Target, DNA-directed RNA polymerase subunit Rpo8 from Acidilobus: MVSLSLEVKDVQPSKLEGVKIARAEGQSETVTFDVIESIYTVNSGDKIEIVIDESKPNDLDSFEFCGHGYLAADESKGFTLLSLWGILFKFAPPLGLKADTKYYLCMRRVKG

Starting antibody Fv: VH: QVQLQESGPGLVKPSQTLSLTCSFSGFSIDEGFARIGWIRQPSGKGLEWLAYINVFDNKEYNPSLKSRLTISKDTSKNQVSLKITSVTAADTAVYFCARTDILFRAYWGQGTLVTVSS VL: DIQMTQSTSSLSASVGDRVTITCRASQRISKHLAWYQQKPGKAVKLLIYYASNLFSGVPSRFSGSGSGTDYTLTISSLQQEDFATYFCQQFFDPVLTFGQGTKLEIK

Predicted starting complex, target first:
């Protein structure tokens, strides 16, 4: 299980209507991810938690968004790229995930 | 406007390989956010998902059929193909392709009937 | 795999009725659910995506709701053109599954 506490630093439009790109930073981590406005939203200054695990979380419905997917790129490139049905989460530095394994990613805003 | 068109053989003999093609207009399959999949429906029956492929060449197959299925894309032709080996009468169905966008909206083709018969 | 169950295979109703069709997932699916309409000999049409979002061009009498394992499609005032088969589908698991379908018939 990987658990990251992050602050959203930037939210920018994308070329796709209804989709934005957010960047969040933790103590040593940077995450860039798609924001699907009809499903979940984040704003600059928001504090978020991202949990990644091979097993489905017990508290699945406590998160604003959960997806199930896999690595879309080899981590040897210096990052982890998770694809959740095309929704992308890019982590730097790499998280050390296994290429042949599917992962749950869950995200929620936390008291900020 | 996104449009999908299935193309298939109509009739296939038992034990042969069924080959299907889905052609697209209104978007390019190498643009990085579409999932392209195949679903079939035997006459008077429900819908059975077969496979999908995405822009990253990640593939997923129905586990009960995985050993017989191959999905592939050809970005130069803007097409996605499905092959089903060793067909039997149980493979007789209408075959649909569908595109699912990043917003989880699915766009279906009209379907093509494939009959497996001697 | 996540199994999708539509407990009612056939439902009879009259024009003007309020109709509810249910779908249950064998595991929680975090609202990753779509509703489709299919008429005989016609293409499958998306009605609802992500449990409750109305697809563009779909009449406002259609609505979706639910969370966890239990989801519903509601038609608030049934019209003649709404007699069809309705399928749910989950997208949470990479292995996609459909409900068996509910055929809505004229009473």
């Amino acid at each position: 299980m990987v658990s990251l506490s992050l602050e959203v630093k930037d939210v920018q439009p994308s070329k796709l209507e209804g989709v934005k790109i957010a960047r969040a930073e933790g103590q040593s981590e940077t995450v860039t991810f798609d924001v699907i406005e009809s499903i979940y939203t984040v704003n600059s200054g928001d504090k978020i938690e991202i949990v990644i695990d091979e097993s489905k979380p017990n508290d699945l419905d406590s998160f604003e968004f959960c997806g199930h997917g896999y690595l879309a790129a080899d981590e040897s490139k210096g990052f982890t790229l998770l694809s959740l049905w095309g929704i992308l989460f890019k982590f730097a530095p790499p998280l050390g995930l296994k290429a042949d394994t599917k992962y749950y990613l869950c995200m929620r805003r936390v008291k900020g | 406007q996104v449009q999908l068109q299935e193309s298939g053989p109509g009739l296939v003999k038992p034990s042969q390989t069924l080959s299907l093609t889905c052609s697209f207009s209104g978007f390019s399959i190498d643009e990085g956010f579409a999932r392209i999949g195949w679903i079939r429906q035997p006459s008077g029956k429900g819908l059975e998902w077969l496979a999908y492929i995405n822009v990253f060449d990640n593939k997923e197959y129905n586990p009960s059929l995985k050993s017989r299925l191959t999905i592939s894309k050809d970005t130069s032709k803007n097409q996605v193909s499905l092959k089903i080996t060793s067909v039997t009468a149980a493979d007789t169905a209408v075959y649909f392709c569908a595109r699912t966008d990043i917003l989880f909206r699915a766009y279906w083709g009209q379907g093509t009937l494939v009959t497996v018969s001697s | 795999d996540i199994q999708m169950t539509q407990s009612t295979s056939s439902l009879s109703a009259s024009v003007g009725d309020r109709v509810t069709i249910t779908c249950r997932a064998s595991q929680r699916i975090s609202k990753h659910l779509a509703w489709y309409q299919q008429k005989p000999g016609k293409a499958v049409k998306l009605l609802i995506y992500y449990a409750s979002n109305l697809f563009s061009g779909v009449p406002s009498r259609f609505s979706g709701s639910g969370s966890g394992t239990d989801y519903t499609l509601t038609i608030s005032s049934l019209q003649q053109e709404d007699f069809a088969t309705y399928f749910c589908q989950q997208f949470f698991d990479p292995v996609l599954t459909f409900g068996q379908g509910t055929k809505l018939e004229i009473k």

The site on Rpo8 combined strands, loops and a short helical stretch. Target Trp85 met both antibody chains. VH CDR3 covered the hydrophobic target residues Ile36, Ile39 and Ile87, VH CDR2 faced target Tyr70, Ala72 and Leu88, and VL reached target Lys56, Leu60, Asp61 and Cys66.

Below, antibody residues are marked VH or VL, and unmarked residues belong to the target. Numbering is sequential along each chain. All structures and binding outcomes were computed rather than measured.

## Mutant 1

VH R35L/F56T with VL R28Y/Y49H was a poorer predicted binder than the start. VH Leu35 still touched Trp85 but lacked the arginine's hydrogen bond to its backbone. VH Thr56 only grazed Ala72, where phenylalanine had covered Ala72 and Leu88. VL Tyr28 rested on Leu60, giving up a salt bridge to Asp61 and a backbone hydrogen bond to Lys56, while VL His49 lost a faint contact with Ser38. Several losses probably contributed.

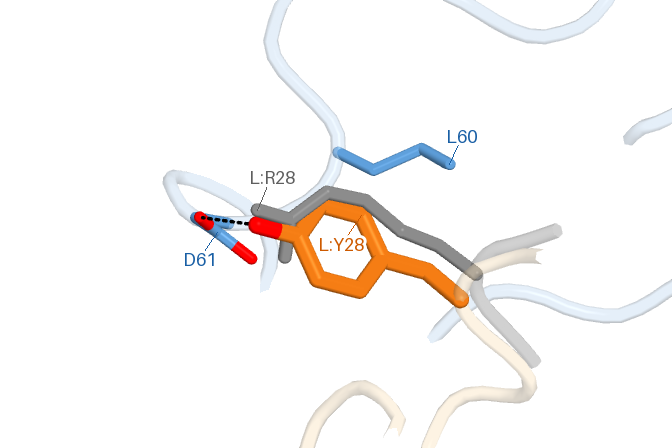
VL R28Y near target Leu60 and Asp61, with the old side chain gray, the new one orange and target residues blue. Throughout, dashed lines are the polar contacts of just the one model drawn; only those that persist from model to model count as bonds in the text.

## Mutant 2

VL Y49L/Y50P also underperformed the start in silico. VL Tyr50, in CDR2, had lain against Ile39, whereas proline merely brushed Ser38, and framework VL Leu49 made no lasting contact. The antibody shifted, gaining some contacts but separating VH Phe104 from Ile39 as well. Uncovering this hydrophobic residue may explain the result.

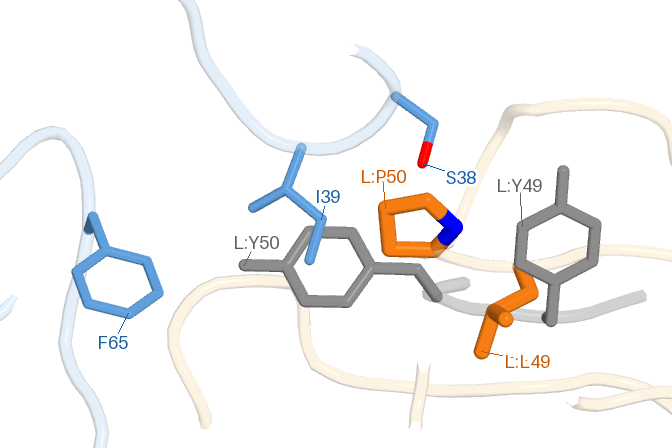
VL Y49L/Y50P with target Ser38, Ile39 and Phe65.

## Mutant 3

With VH L103N, the modelled interface improved, and this became the best design so far. Both side chains at this CDR3 position sat against Ile36, so the contacts did not explain the gain. A polar amide may simply suit this edge of the hydrophobic patch, near Glu17.

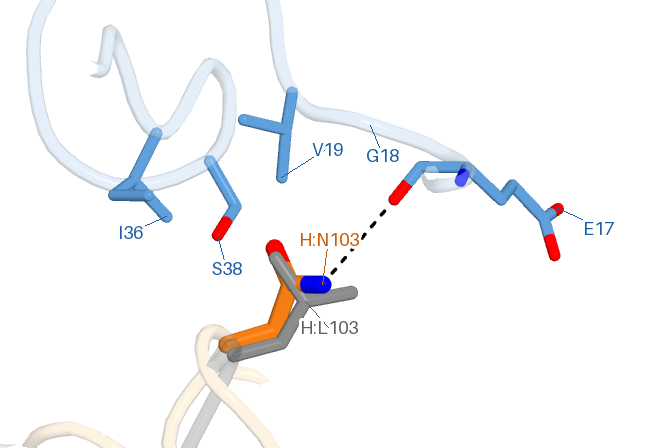
VH L103N among target Glu17, Val19, Ile36 and Ser38.

## Mutant 4

The calculation disfavored adding VH R35E/N58H. The charge reversal at VH 35 exchanged packing on Trp85 for a hydrogen bond to Tyr70. VH His58 stayed against Tyr70 and added a hydrogen bond to the Leu71 backbone. The antibody moved, and VH Phe56 left Ser83 and Leu88. The new bonds apparently did not repay the rearrangement.

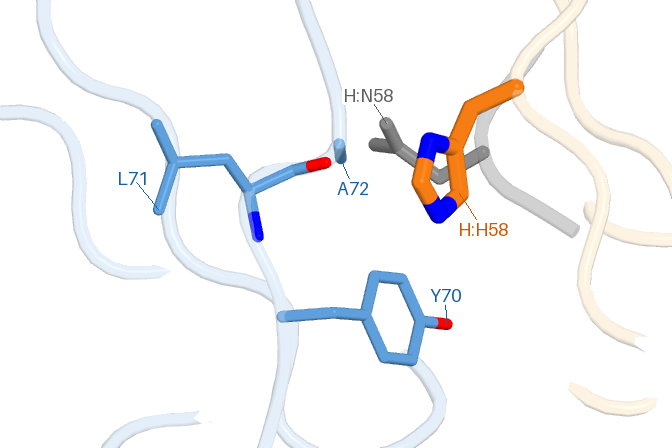
VH N58H near target Tyr70, Leu71 and Ala72, with the old binder overlaid on the new pose.

## Mutant 5

VH A34W/T100Y was a far poorer predicted binder than the best design so far. VH Ala34, in CDR1, had touched Trp85, but tryptophan found no stable contact, and neither residue at VH 100 engaged the target. VL Arg28 also lost its hydrogen bond to Lys56. These changes seem small for so large a drop; the bulky rings may have crowded the antibody's own loops.

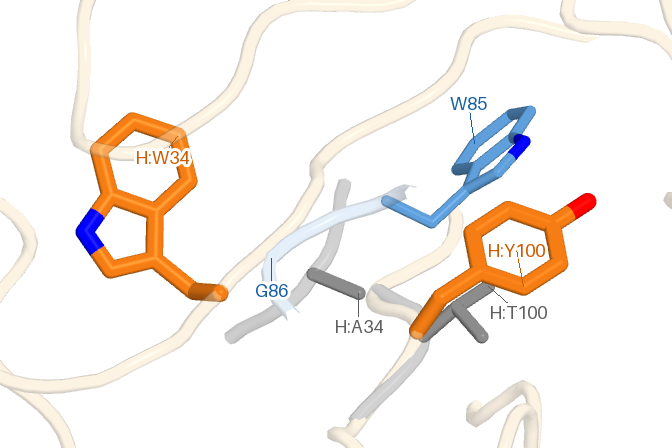
VH A34W/T100Y with target Trp85 and Gly86.

## Mutant 6

VH R35W/F56I/F104M with VL F92I was strongly disfavored by the calculation. No reliable pose emerged, so the new contacts could not be read. Previously, VH Arg35 had touched Trp85, and the three phenylalanines had covered separate patches: VH Phe56 around Leu88, VH Phe104 around Ile39 and Ile87, and VL Phe92 around Leu60 and Tyr104. Removing three broad rings at once plausibly cost too much packing.

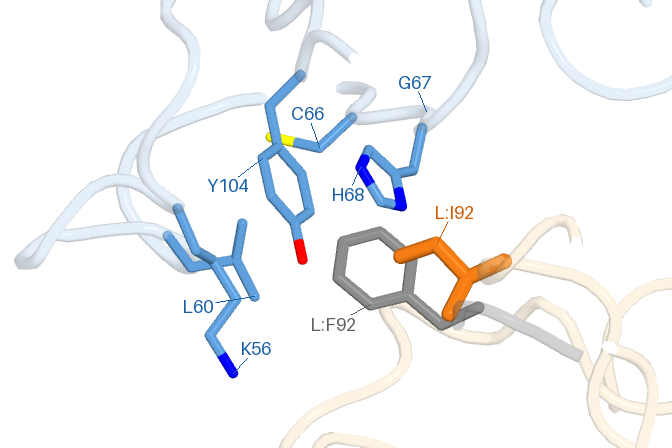
VL F92I with target Lys56, Leu60, Cys66 and Tyr104.

## Mutant 7

VH F33R/N103Q outperformed the best design so far in silico, and both substitutions were carried forward. VH Phe33 had made no steady contact. Arginine reached from CDR1 to form a salt bridge with Asp34 and a hydrogen bond to the Gly86 backbone, while lying against Gly86 and Leu88. Its long stem and charged tip suit a spot where an acid borders nonpolar surface. VH Gln103 kept the Ile36 contact and added a hydrogen bond to the Glu17 backbone. Together these gains apparently outweighed the loss of contact between VH Ala34 and Trp85.

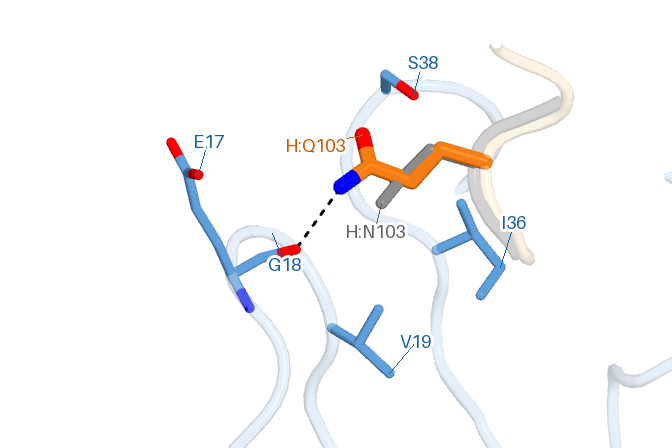
VH N103Q beside target Glu17, Val19 and Ile36.

## Mutant 8

The modelled interface deteriorated sharply with VH R33F and VL H32F. Restoring VH Phe33 erased the arginine's contacts. In VL CDR1, phenylalanine packed against Phe65, Cys66 and Trp85 but could not reproduce the histidine's hydrogen bond to the Cys66 backbone. Both substitutions removed polar interactions, and their shares of the loss could not be separated.

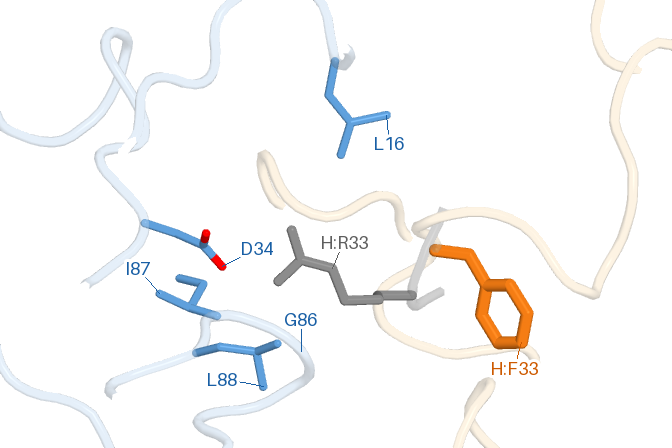
VH R33F with target Leu16, Asp34, Gly86 and Leu88.

## Mutant 9

VH Y52R with VL Y50K underperformed in silico. VH Arg52 hydrogen-bonded to Tyr70 instead of packing on Trp85, and VL Lys50 retained contact with Ile39. Some packing was gained elsewhere, so the contacts offered no clear cause. Flexible, charged side chains may cover these hydrophobic residues less well than rings do.

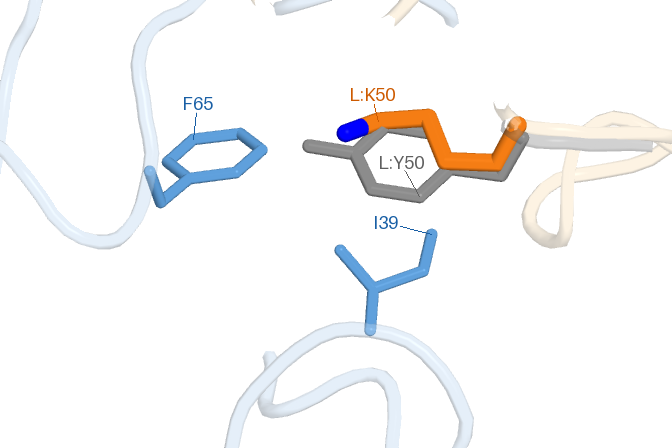
VL Y50K beside target Ile39 and Phe65.

## Mutant 10

VL F92S alone gave a poorer predicted binder. This CDR3 phenylalanine had nestled among Lys56, Leu60, Cys66, Gly67 and Tyr104, whereas serine offered only a hydrogen bond to Lys56. As a single substitution, it gave good reason to infer that filling this space mattered more than the added bond.

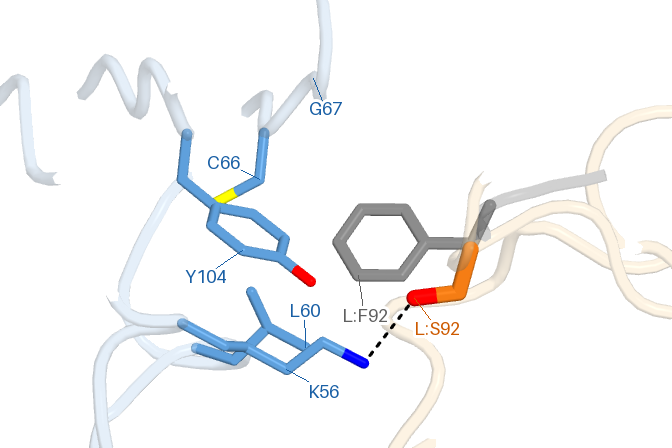
VL F92S among target Lys56, Leu60, Cys66, Gly67 and Tyr104.

## Mutant 11

VH N54F/F56L left predicted binding about the same and was not kept. VH Phe54 preserved the asparagine's contact with Trp85 and extended to Gly86. VH Leu56 scarcely reached Ala72 and lost Ser83 and Leu88, while VH Glu60 lost a hydrogen bond to Tyr70. Gains and losses within CDR2 may have cancelled.

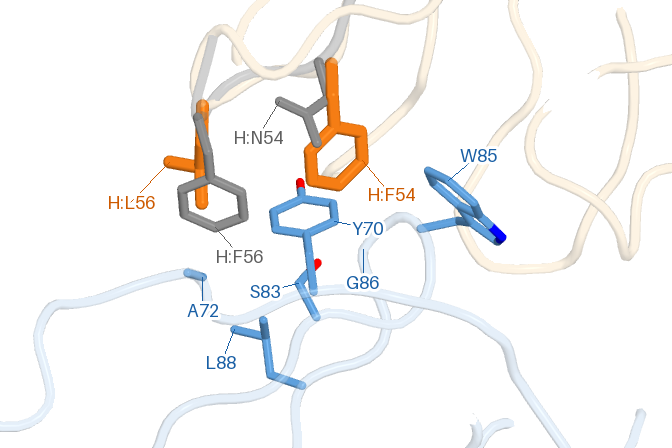
VH N54F/F56L with target Ala72, Ser83, Trp85, Gly86 and Leu88.

## Mutant 12

The calculation was essentially indifferent to VH Y52N, and the best design so far stood. Tyrosine had touched Trp85, while asparagine made no persistent contact. That packing probably contributed little, perhaps because other antibody residues also surrounded Trp85.

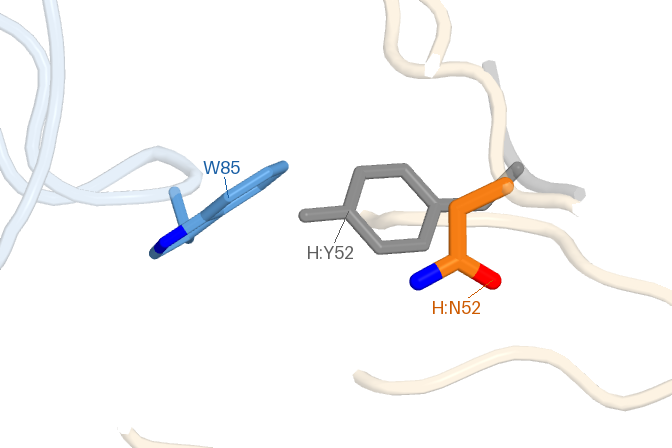
VH Y52N near target Trp85.

## Mutant 13

VH E60Y/I102M/Q103Y with VL R28N was disfavored by the calculation. VH Tyr60 still touched Tyr70 but lost the hydrogen bond to it, the Trp85 contact and a salt bridge to Lys102. VL Asn28 touched Leu60, lost the bond to Lys56, and replaced the Asp61 salt bridge with a hydrogen bond. VH Met102 moved from Val19 and Ile36 toward Leu16, Asp34 and Ile87, while VH Tyr103 kept its contacts and added packing on Glu17 and Val19. The lost charge pairs were a plausible, though unisolated, cause.

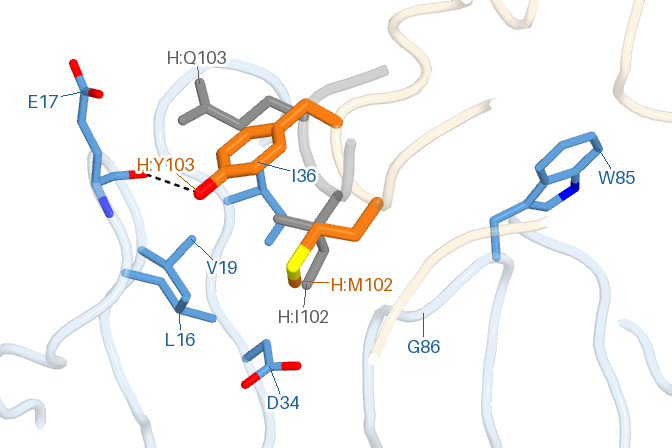
VH I102M/Q103Y with target Leu16, Glu17, Val19, Asp34 and Ile36.

## Mutant 14

VH R35Q performed about as well in silico as the best design so far and was not retained. In this background the arginine only skimmed Trp85. Glutamine packed against it and hydrogen-bonded to its backbone without evident benefit, and the tie suggested that VH 35 did not need a positive charge.

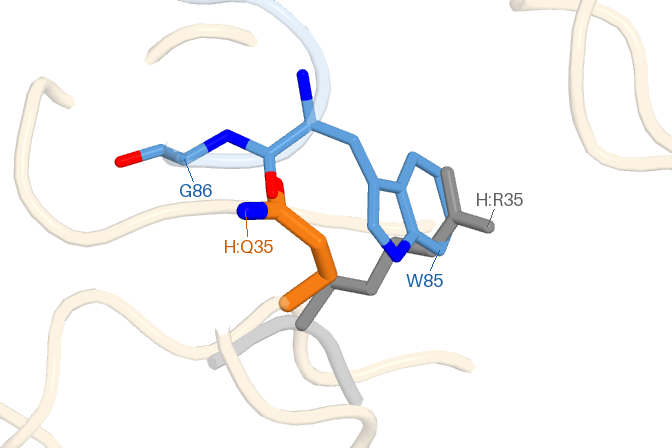
VH R35Q beside target Trp85 and Gly86.

## Mutant 15

VH N54D/N58H/Q103N with VL F91L was a better predicted binder and became the best design so far. VH Asp54 stayed against Trp85 and gained a hydrogen bond to Tyr70, whose hydroxyl is a natural partner for a carboxylate, although VH Glu60 lost its own bond there. VH His58 touched Tyr70 and Trp85 as asparagine had. VH Asn103 kept the Glu17 backbone bond but left Ile36, and neither residue at VL 91 made steady contact. These exchanges did not clearly explain the gain, and no single substitution could be credited.

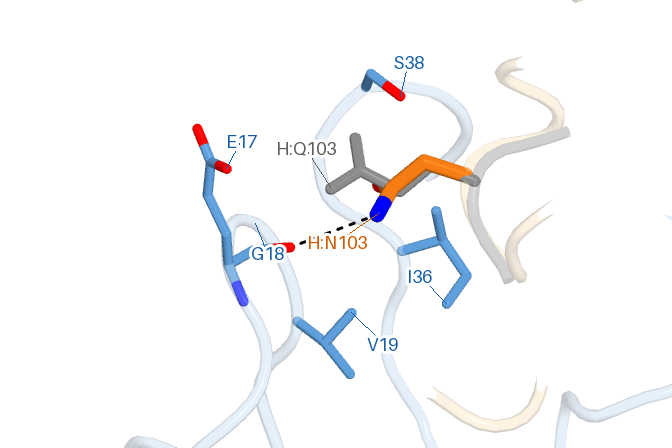
VH Q103N near target Glu17, Val19 and Ile36.

## Mutant 16

With VH I102Q and VL Q27W/S30W/N53H, the modelled interface deteriorated. VH Ile102 had packed against Ile36, Gly86 and Ile87, but glutamine turned to Val19 and the Glu17 backbone. VL Trp27 traded a hydrogen bond to Lys56 for packing, VL Trp30 spread from Leu60 onto Phe65 and Cys66, and VL His53 bonded to the Ser38 backbone. Meanwhile, VL Arg28 lost its bond to Lys56 and its packing on Asp61. The added contacts may not have offset the vacated hydrophobic patch and disturbed VL CDR1.

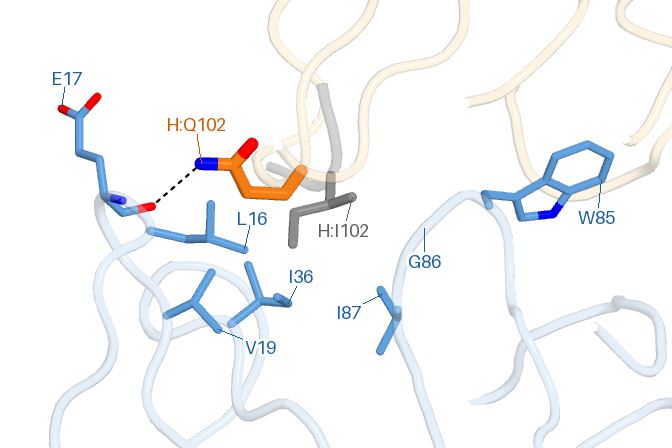
VH I102Q among target Glu17, Val19, Ile36, Gly86 and Ile87.

## Mutant 17

VH Y52L with VL H32I/Y50W/N53Y underperformed the best design so far in silico. VL Ile32 touched Trp85 but gave up the hydrogen bond to Cys66. VL Trp50 stayed on Ile39, and VL Tyr53 turned a faint contact with Ser38 into packing and a hydrogen bond. VH positions 52, 54, 58 and 60 all lost Trp85, which instead gained contacts with both CDR3 loops. Either this redistribution or the missing bond could have been responsible.

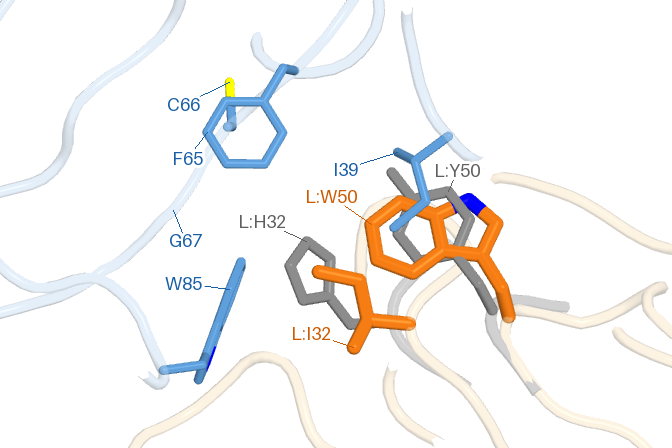
VL H32I/Y50W with target Ile39, Phe65, Cys66 and Trp85.

## The overall best design

Mutant 15 ranked highest and was a far better predicted binder than the start, from which it differed by VH F33R/N54D/N58H/L103N and VL F91L.

Its sequence: VH: QVQLQESGPGLVKPSQTLSLTCSFSGFSIDEGRARIGWIRQPSGKGLEWLAYIDVFDHKEYNPSLKSRLTISKDTSKNQVSLKITSVTAADTAVYFCARTDINFRAYWGQGTLVTVSS VL: DIQMTQSTSSLSASVGDRVTITCRASQRISKHLAWYQQKPGKAVKLLIYYASNLFSGVPSRFSGSGSGTDYTLTISSLQQEDFATYFCQQLFDPVLTFGQGTKLEIK

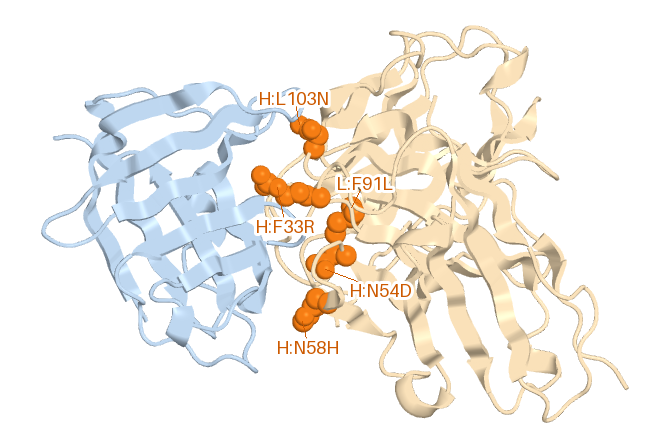
The whole final complex, with the target pale blue, the binder pale orange and side chains that differ from the start as orange spheres.

## What this target wants

The predictions favored hydrophobic cover bordered by matched charges. The clearest packing requirement was a large side chain such as phenylalanine at VL 92, against Leu60 and Tyr104. Combined substitutions also supported VH Ile102, VH Phe104 and VL Tyr50 over the Ile36, Ile39 and Ile87 patch. At its edge, asparagine was favored over leucine at VH 103.

The best model paired VH Arg33 with Asp34, VH Glu60 with Lys102, VL Arg28 with Asp61, and the unvaried VH Arg105 with Glu17. It also had hydrogen bonds from VL His32 to the Cys66 backbone and from VH Asp54 to Tyr70, though none of these pairings was tested alone. Around Trp85 there was some latitude, with glutamine tolerated at VH 35 and asparagine at VH 52.

The predictions disfavored mutants that stripped out several aromatic rings, broke the charge pairs, made VL 32 nonpolar, or put bulky rings at both VH 34 and VH 100. They favored keeping these established contacts over trading them for new ones elsewhere.